# Editing a minibinder against a HAD family hydrolase

The target was a HAD family hydrolase from the Terrabacteria group, possibly one domain of a larger protein: MKINDKEIDGIIFDLDGTLFDSCSMWHQIDIDFFKKRGMIIPNDYAEAIAHLGLKKAASYTKCRFNFPETVEEIIKEWNDAAIYQYTNNVVLKPYAYEYLEYLKKNGVKLGIATANSSEYYMPCLKKNKIDHFFDYICDVSGFKGSKESPDIYLFTASKLGVSIEKCAVFEDIVQAIKTAHNAGFYTVAVDDETQKSYIEAKKQNSDLFIKSYKELLE

The starting design was a 69-residue minibinder: MSFFARFFQRYKFYQALEKYEKRLKEIAKEMKKKGGKFSPELLEEYKKLKKKYKKVEKAYEEFLKKEEE

Structure prediction before any mutation:
């Protein structure tokens, strides 16, 4: 099978921002969180917490708005909302199902390499009816690498039984794209609405940039 | 660091940057309507937003380096 004249025997997909249209779910979580408390998201909220880690962001939120919940209760509420979103509301990127179906019909080996945990992604795979396409899934429970290292992609390619030079990696994060590209994979960078400021960096560091999987079907 | 914490941070960072980019585009559009005339207020806002953008971007890069530890 060919991607843009490149012979490909296997493809490794990331999930969030690549196959899952999940990056925008946090906006809905913020909307619901403040609405439950009779509020609209403050205009400066995203800026105020953008540089804070999870615990500090929850602490800031509790203190700024004088919420009665503990920091731990706020974090749990955010986590429960994320699980709910993955289970019930997260859909695939446009034409991702049709592309996976096309690849499977053409005998392409399909893998997942994700920093996500099965607690979140498995319900989402099943809801969107794509859990059956993949020959191997590499996640954080089975692999201790970060995407700063190519090891997760190399391990997954090995499990698929495909050579690196005939394997493509689909990713949405510039650092992950660079890592896979430098390791010798054919790299396809996937656009995400939450990452518009990085479009040029994705184009510059990948072999191909797509806004929709429809581009690979035509 | 847990998947949840990392995904939370990624989204919050990009949400802030998208807000700045949206306003920068609005300023550029306003300049075109005025035939290139640029008010002192819009120029000051533009410069201020570019500074904020760079600060948030740098903070996120520092966050990612801590994650490697």
């Amino acid at each position: 099978m060919k991607i843009n004249d490149k012979e490909i025997d296997g493809i490794i997909f990331d999930l969030d921002g690549t196959l899952f249209d999940s990056c925008s779910m946090w906006h809905q979580i913020d909307i619901d969180f403040f609405k439950k408390r009779g509020m609209i998201i403050p205009n400066d909220y995203a800026e105020a917490i953008a540089h804070l880690g999870l615990k500090k962001a929850a602490s800031y939120t509790k203190c700024r708005f004088n919420f009665p919940e503990t920091v731990e209760e706020i974090i749990k509420e955010w986590n429960d909302a994320a699980i709910y979103q993955y289970t019930n509301n997260v859909v695939l990127k446009p034409y991702a199902y049709e592309y996976l179906e096309y690849l499977k019909k053409n005998g392409v080996k399909l893998g997942i390499a994700t920093a996500n945990s099965s607690e979140y992604y498995m319900p989402c795979l099943k809801k969107n009816k794509i859990d059956h396409f993949f020959d191997y899934i590499c996640d954080v429970s089975g692999f201790k690498g970060s995407k700063e290292s190519p090891d997760i992609y190399l391990f997954t390619a090995s499990k698929l039984g495909v050579s690196i030079e005939k394997c493509a990696v689909f990713e949405d994060i510039v650092q992950a794209i660079k890592t896979a590209h430098n390791a010798g994979f054919y790299t396809v960078a996937v656009d995400d609405e939450t990452q518009k400021s990085y479009i040029e960096a994705k184009k510059q560091n990948s072999d191909l940039f797509i806004k929709s999987y429809k581009e690979l079907l035509e | 660091m847990s998947f949840f914490a990392r995904f939370f941070q990624r989204y919050k960072f990009y949400q802030a940057l998208e807000k700045y980019e949206k306003r920068l585009k609005e300023i550029a559009k306003e300049m075109k309507k005025k035939g290139g005339k640029f008010s002192p207020e819009l120029l000051e806002e533009y410069k201020k937003l570019k500074k904020k953008y760079k600060k948030v971007e740098k903070a996120y890069e520092e966050f990612l380096k801590k994650e490697e530890e």

The binder's first helix lay across a hydrophobic patch formed by target W26, L54 and W78. Beside it were the acidic target residues D16, D30 and E47, with I173 and Y198 on another flank. The binder's second helix made fewer contacts.

All structures and binding effects here are computed estimates that only experiments could confirm. Each variant was compared with its parent, the best design up to that point. Edited positions always belong to the binder.

## K12A, K19L and E21S

In the first helix, K12 formed a salt bridge with target D30, K19 hydrogen-bonded to the backbone of target N43, and E21 lay against target S197. Predicted binding after these edits was on par with the parent's, and the parent was kept.

A12 touched target A50, L19 only grazed the surface, and S21 had no stable partner. The original polar contacts apparently added little, perhaps because water competed for them.

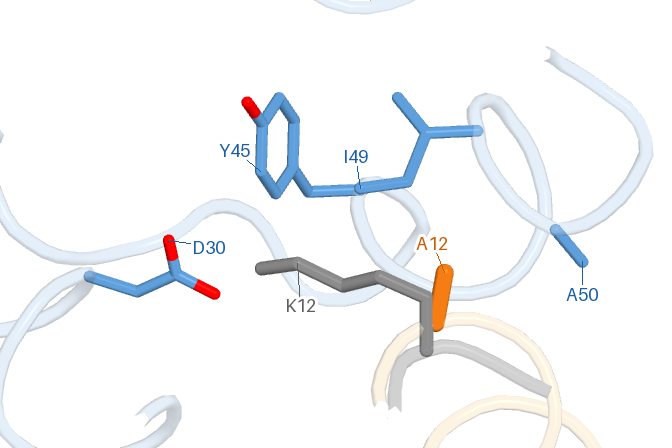
K12A near target D30, I49 and A50, with the old side chain gray, the new one orange and target residues blue. Dashes in these pictures mark polar contacts in a single prediction; some don't hold up in repeat predictions, and the text doesn't count them.

## K12H and F13Y

K12 paired with target D30 and rested on I49, while F13 brushed target A50 and Y198. In this mutant, predicted binding was enhanced, and it became the parent.

H12 hydrogen-bonded to target D30 and packed against A46 and I49, while Y13 remained peripheral. Histidine offers both a polar group and a flat packing face, which may suit this mixed surface, though the edits were not tested separately.

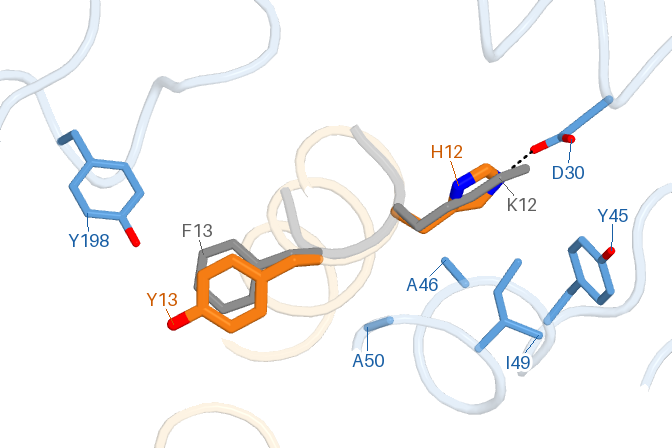
K12H and F13Y with target D30, A46, I49, A50 and Y198.

## F4Y, F8M, Q9L and R10M

F4 and F8 covered target W26, L54 and W78, while Q9 touched target G53 and R10 touched I173. The predicted result was a large setback.

Y4 and M8 both kept target W26 but lost L54. L9 lay against target L52 and G53, and M10 stayed on I173. Poorer coverage of the hydrophobic patch was a likely cause, even with such conservative replacements.

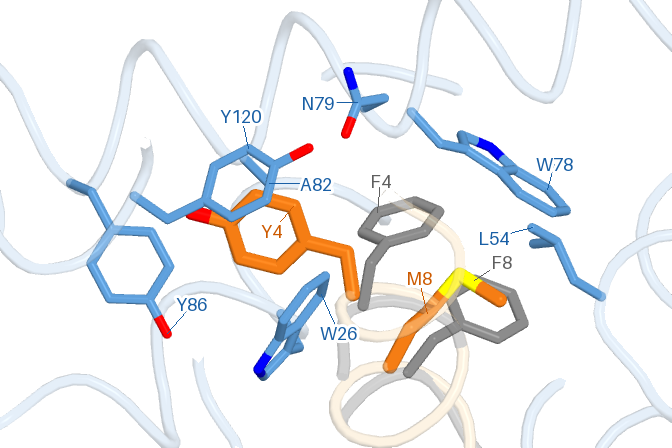
F4Y and F8M among target W26, L54, W78, N79 and Y120.

## R6E, Y60D, F63L and E68S

R6 and Y60 made only glancing contacts. F63, in the second helix, rested on target G53, and E68, in the tail, hydrogen-bonded to target S146 near the like-charged E148. With these edits, predicted binding went down sharply.

The binder shifted, E6, D60 and L63 had no lasting contacts, and S68 grazed target H51. The old side chains may have helped position the helices.

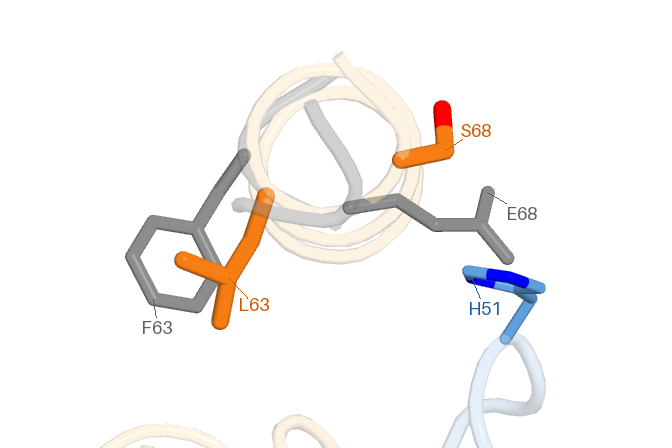
E68S and F63L with target H51, the parent superimposed on the variant's pose.

## F8W, H12W, Y20R and A59S

F8 sat in the hydrophobic patch, H12 and Y20 hydrogen-bonded to target D30 and E47 respectively, and A59 touched target H51. This set severely impaired predicted binding.

No reliable bound structure emerged, so the new contacts were unknown. The bulky tryptophans may have crowded an already close fit.

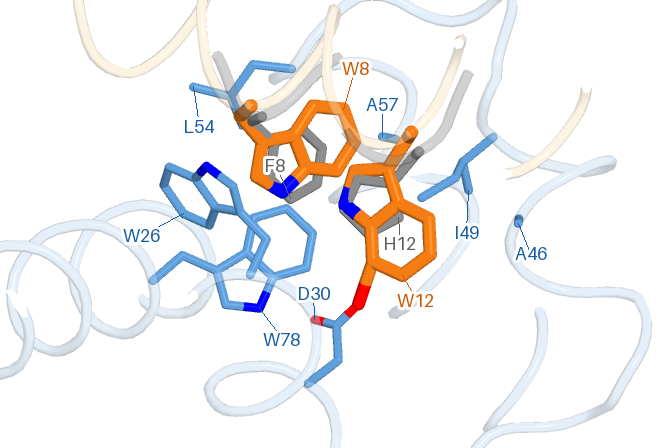
F8W and H12W with target W26, D30, I49, L54 and W78.

## R6I and H12V

R6 skimmed target A115 and V140, while H12 engaged target D30, A46 and I49. The variant's predicted affinity came out far behind the parent's.

Its placement on the target was uncertain. Valine cannot bond to D30, but neither could the alanine tolerated earlier. Both new residues are beta-branched and may have destabilized the helix, or R6 may have mattered more than its contacts suggested.

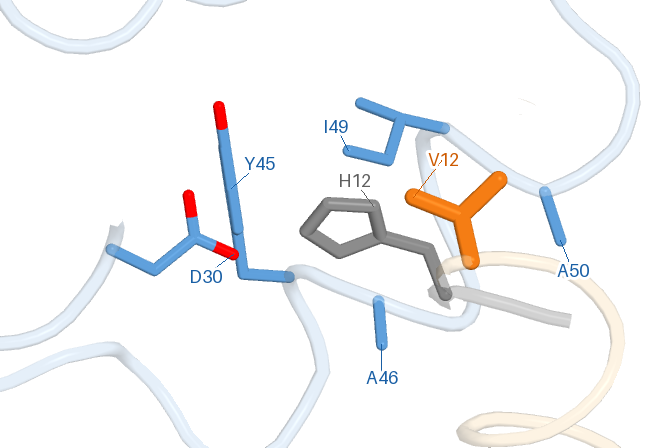
H12V beside target D30, A46, I49 and A50.

## F3K, F7Q, E68N and E69N

F3 packed on target D16, Y86 and Y120, among others, and F7 on target D16, M25 and W26. E68 lay near target E148, while E69 had no regular partner. Predicted binding after these edits was better than the parent's, and all were carried forward.

The binder settled into a different pose. Q7 hydrogen-bonded to target Y86, K3 lay against S117, Y120 and V140, and N68 touched A115, while N69 stayed free. Binder R10 gained salt bridges to target D172 and D192. Polar side chains may suit the surroundings of D16 better than phenyl rings, and removing glutamates may have eased repulsion.

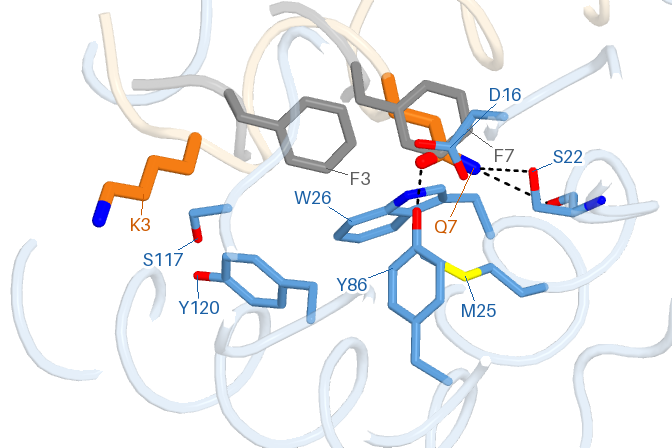
F7Q and F3K with target D16, W26, Y86, S117 and Y120.

## Q9F and Y60F

Q9 hydrogen-bonded to the backbone of target A50. Y60 bonded to target Q195 and the T194 backbone, and packed on Y198. In the mutant, predicted binding was diminished.

F9 rested on target A50 and H51, while F60 lost steady contact. Phenylalanine cannot make either side chain's hydrogen bonds, which plausibly explains the decline.

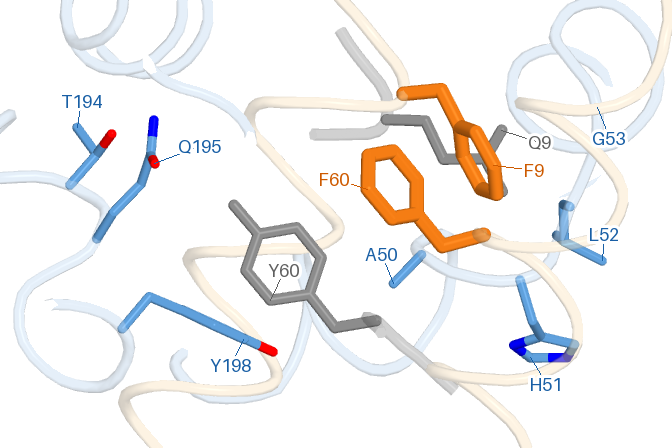
Q9F and Y60F with target A50, H51, T194, Q195 and Y198.

## A16E, K65Q and N69Q

A16 sat against target A46 and E47, K65 brushed target Q175, and N69 was free. Together, the edits were predicted to be a major setback.

The binder could not be placed with confidence. A glutamate at 16 would bring bulk and negative charge up against target E47, making it the likeliest suspect.

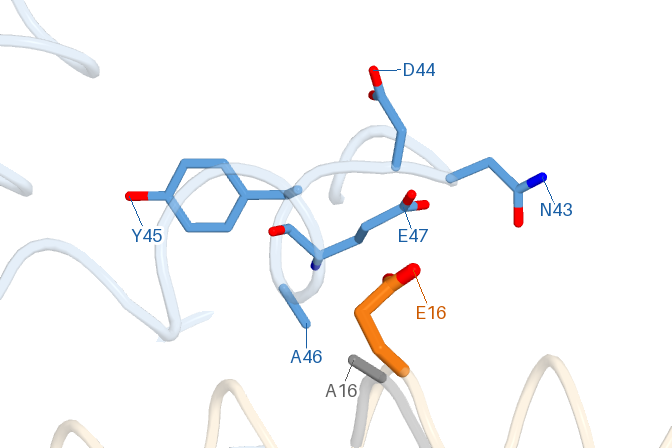
A16E near target D44, A46 and E47, the variant superimposed on the parent's pose.

## Q7K, E57L, L64Y and N68D

Q7 hydrogen-bonded to target Y86, E57 grazed Y198, L64 packed on I173 and Y198, and N68 touched A115. With these edits, predicted binding went down.

K7 formed a salt bridge with target D16 but gave up the bond to Y86. Y64 moved to target E148, while L57 and D68 contributed little contact. The new ion pair evidently did not offset the other changes.

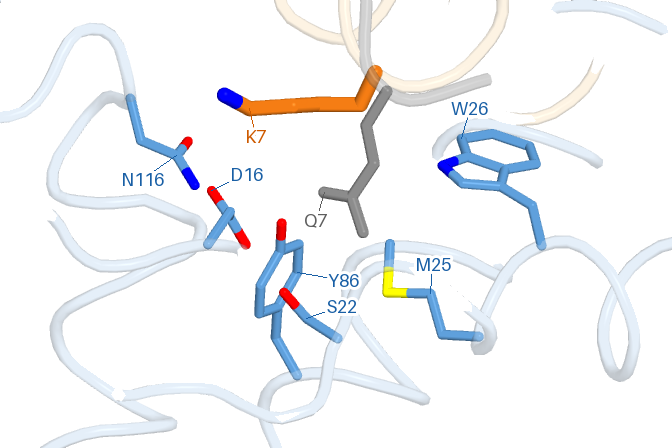
Q7K with target D16, W26, Y86 and N116.

## F4S, A5K, L64I and N68A

F4 lay among target W26, L54, W78, N79 and Y120, and A5 touched L54. L64 rested on target I173 and Y198, and N68 on A115. This combination greatly impaired predicted binding.

The pose changed. S4 hydrogen-bonded to target N79 but left the tryptophans, K5 only skimmed L54, and I64 and A68 lost contact. A small polar side chain probably could not replace the ring's hydrophobic burial.

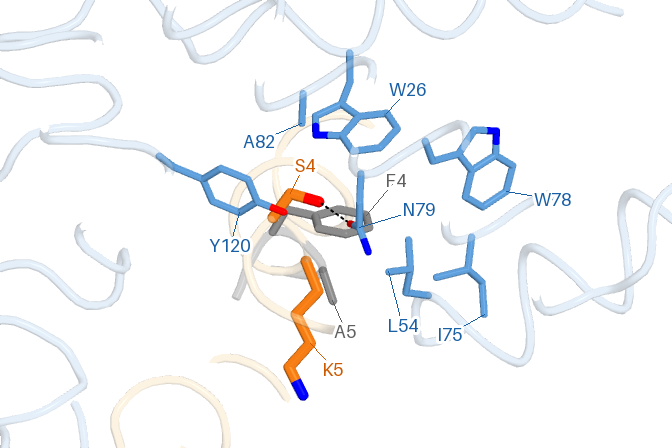
F4S and A5K with target W26, L54, W78, N79 and Y120.

## Y14D, L64F, N68Y and N69Q

Y14 hydrogen-bonded to target E193 and packed on T194. L64 touched target I173 and Y198, N68 touched A115, and N69 was free. The variant's predicted affinity came out behind the parent's.

D14 barely reached the target and Q69 stayed unengaged. F64 moved to target K147 and E148, while Y68 spread over A115, G145 and S146. These peripheral contacts may have been worth less than the packing lost at 14 and 64.

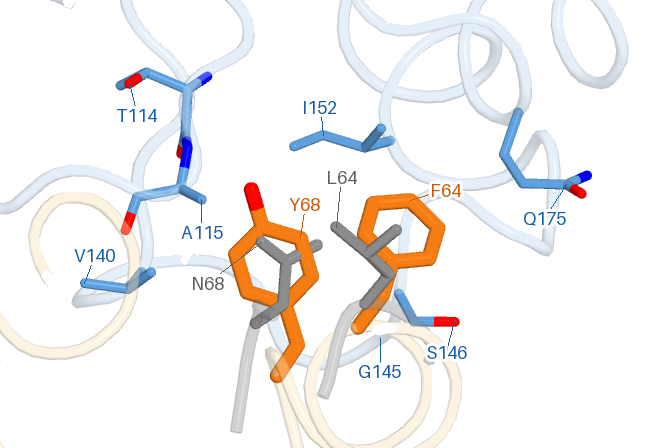
N68Y and L64F with target A115, G145, S146 and Q175, the parent superimposed on the variant's pose.

## Q9I, Y14E, E57N and E61S

Q9 bonded to the backbone of target A50, Y14 engaged target E193 and T194, and both glutamates brushed Y198. Predicted binding after these edits was much worse than the parent's.

I9 touched target G53 without a hydrogen bond, and E14, N57 and S61 made faint contact at most. Losing the glutamine's bond and the tyrosine's ring together could account for the drop.

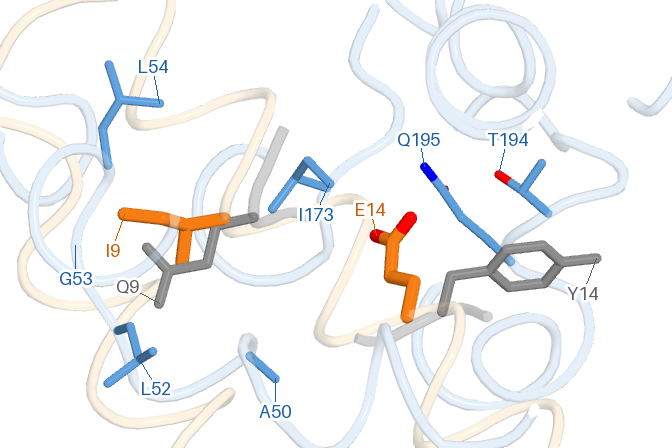
Q9I and Y14E with target A50, G53, I173, T194 and Q195.

## S2K, E57D and L64E

S2 grazed target L54, E57 grazed Y198, and L64 packed on I173 and Y198. In this mutant, predicted binding was enhanced, and it became the parent.

D57 hydrogen-bonded to target Y198, E64 kept contact with I173, and K2 had no steady partner. Binder Y14 gained packing on target Q195 and Y198. The shorter acid at 57 may have helped organize this flank, although no edit was isolated.

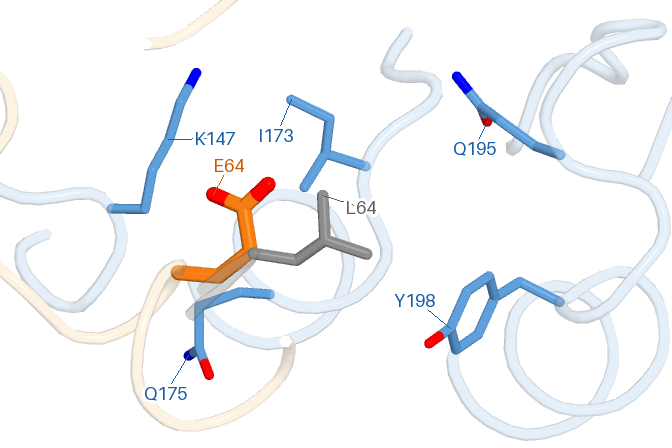
L64E with target K147, I173, Q175 and Y198.

## Q9F and R10K

Q9 hydrogen-bonded to the backbone of target A50 and L52, and R10 lay against target I173. The predicted outcome was a large setback.

K10 gained a salt bridge to target D172 and a bond to the D16 backbone. F9 merely rested on target L52, and binder Q7 lost its bond to target Y86. Every variant with a hydrophobic residue at 9 fell behind, suggesting that this stretch of backbone favors a polar partner.

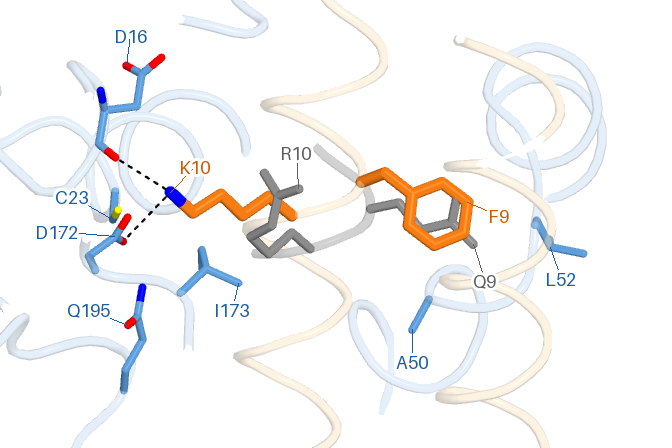
R10K and Q9F with target D16, A50, L52, D172 and I173.

## Y13V and E21Q

Y13 packed on target A50, and E21 hydrogen-bonded to target S197. With these edits, predicted binding went down.

V13 and Q21 kept the same neighbors, but the bond to S197 disappeared, as did the one from binder Q7 to target Y86. Since an earlier variant tolerated serine at 21, valine's poor fit to a helix may have mattered more. The contacts did not settle it.

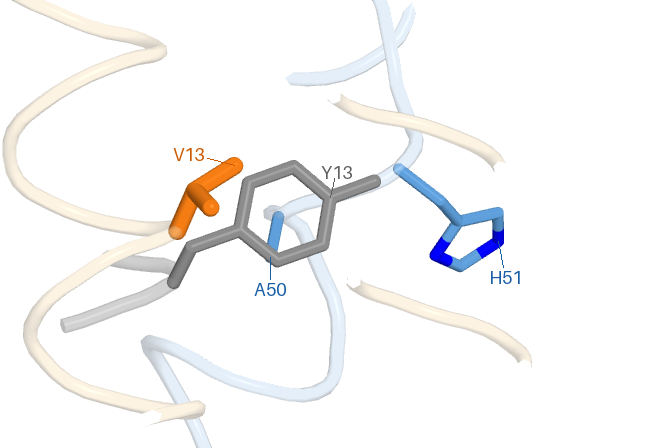
Y13V beside target A50 and H51.

## F4D, Y11M, A16Q and Y20F

F4 filled the hydrophobic patch, and Y11 packed on target W26 and hydrogen-bonded to H27. A16 and Y20 both met target E47, the tyrosine through a hydrogen bond. This set severely impaired predicted binding.

No trustworthy complex was obtained. Burying an aspartate among hydrophobic residues would be costly, though the other edits could also have contributed.

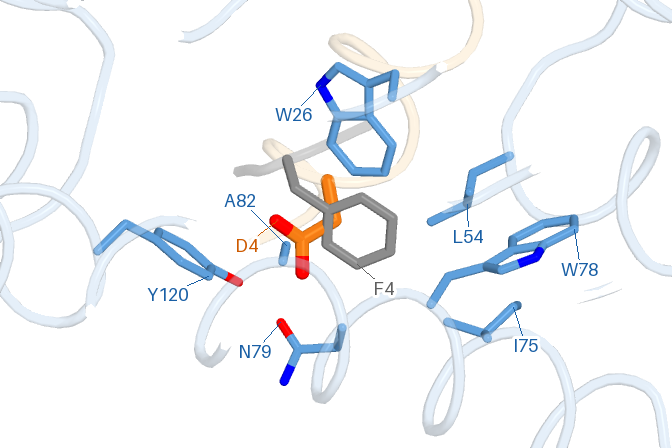
F4D among target W26, L54, I75 and W78, the variant superimposed on the parent's pose.

## What this target wants from a binder

The best design carried S2K, F3K, F7Q, K12H, F13Y, E57D, L64E, E68N and E69N: MKKFARQFQRYHYYQALEKYEKRLKEIAKEMKKKGGKFSPELLEEYKKLKKKYKKVDKAYEEFEKKENN

Its predicted binding was far better than that of the starting design, and its interface was modelled with confidence.

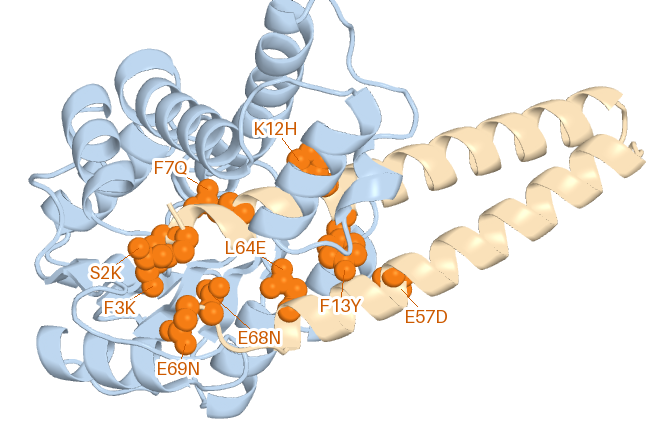
The final complex, with the target pale blue, the binder pale orange and side chains that differ from the start as orange spheres.

Because edits came in groups, the lessons for single positions are inferences. The predictions favor phenylalanines at binder positions 4 and 8 to cover target W26, L54 and W78. Around that core, they favor side chains that can hydrogen-bond: Q7 to target D16 and Y86, Q9 to the A50 and L52 backbone, Y11 to H27, H12 to D30, and Y20 to E47. On the flank, they favor tyrosines at 14 and 60 against target Y198, with D57 bonding to it.

The predictions disfavor replacing either core phenylalanine, putting a hydrophobic residue at 9, enlarging A16, or exchanging Y14 for an acid. Beta-branched residues in the first helix also appeared only in variants that fell behind. An added salt bridge did not guarantee better predicted binding, so the safer course is to preserve the core's packing and the hydrogen bonds around it.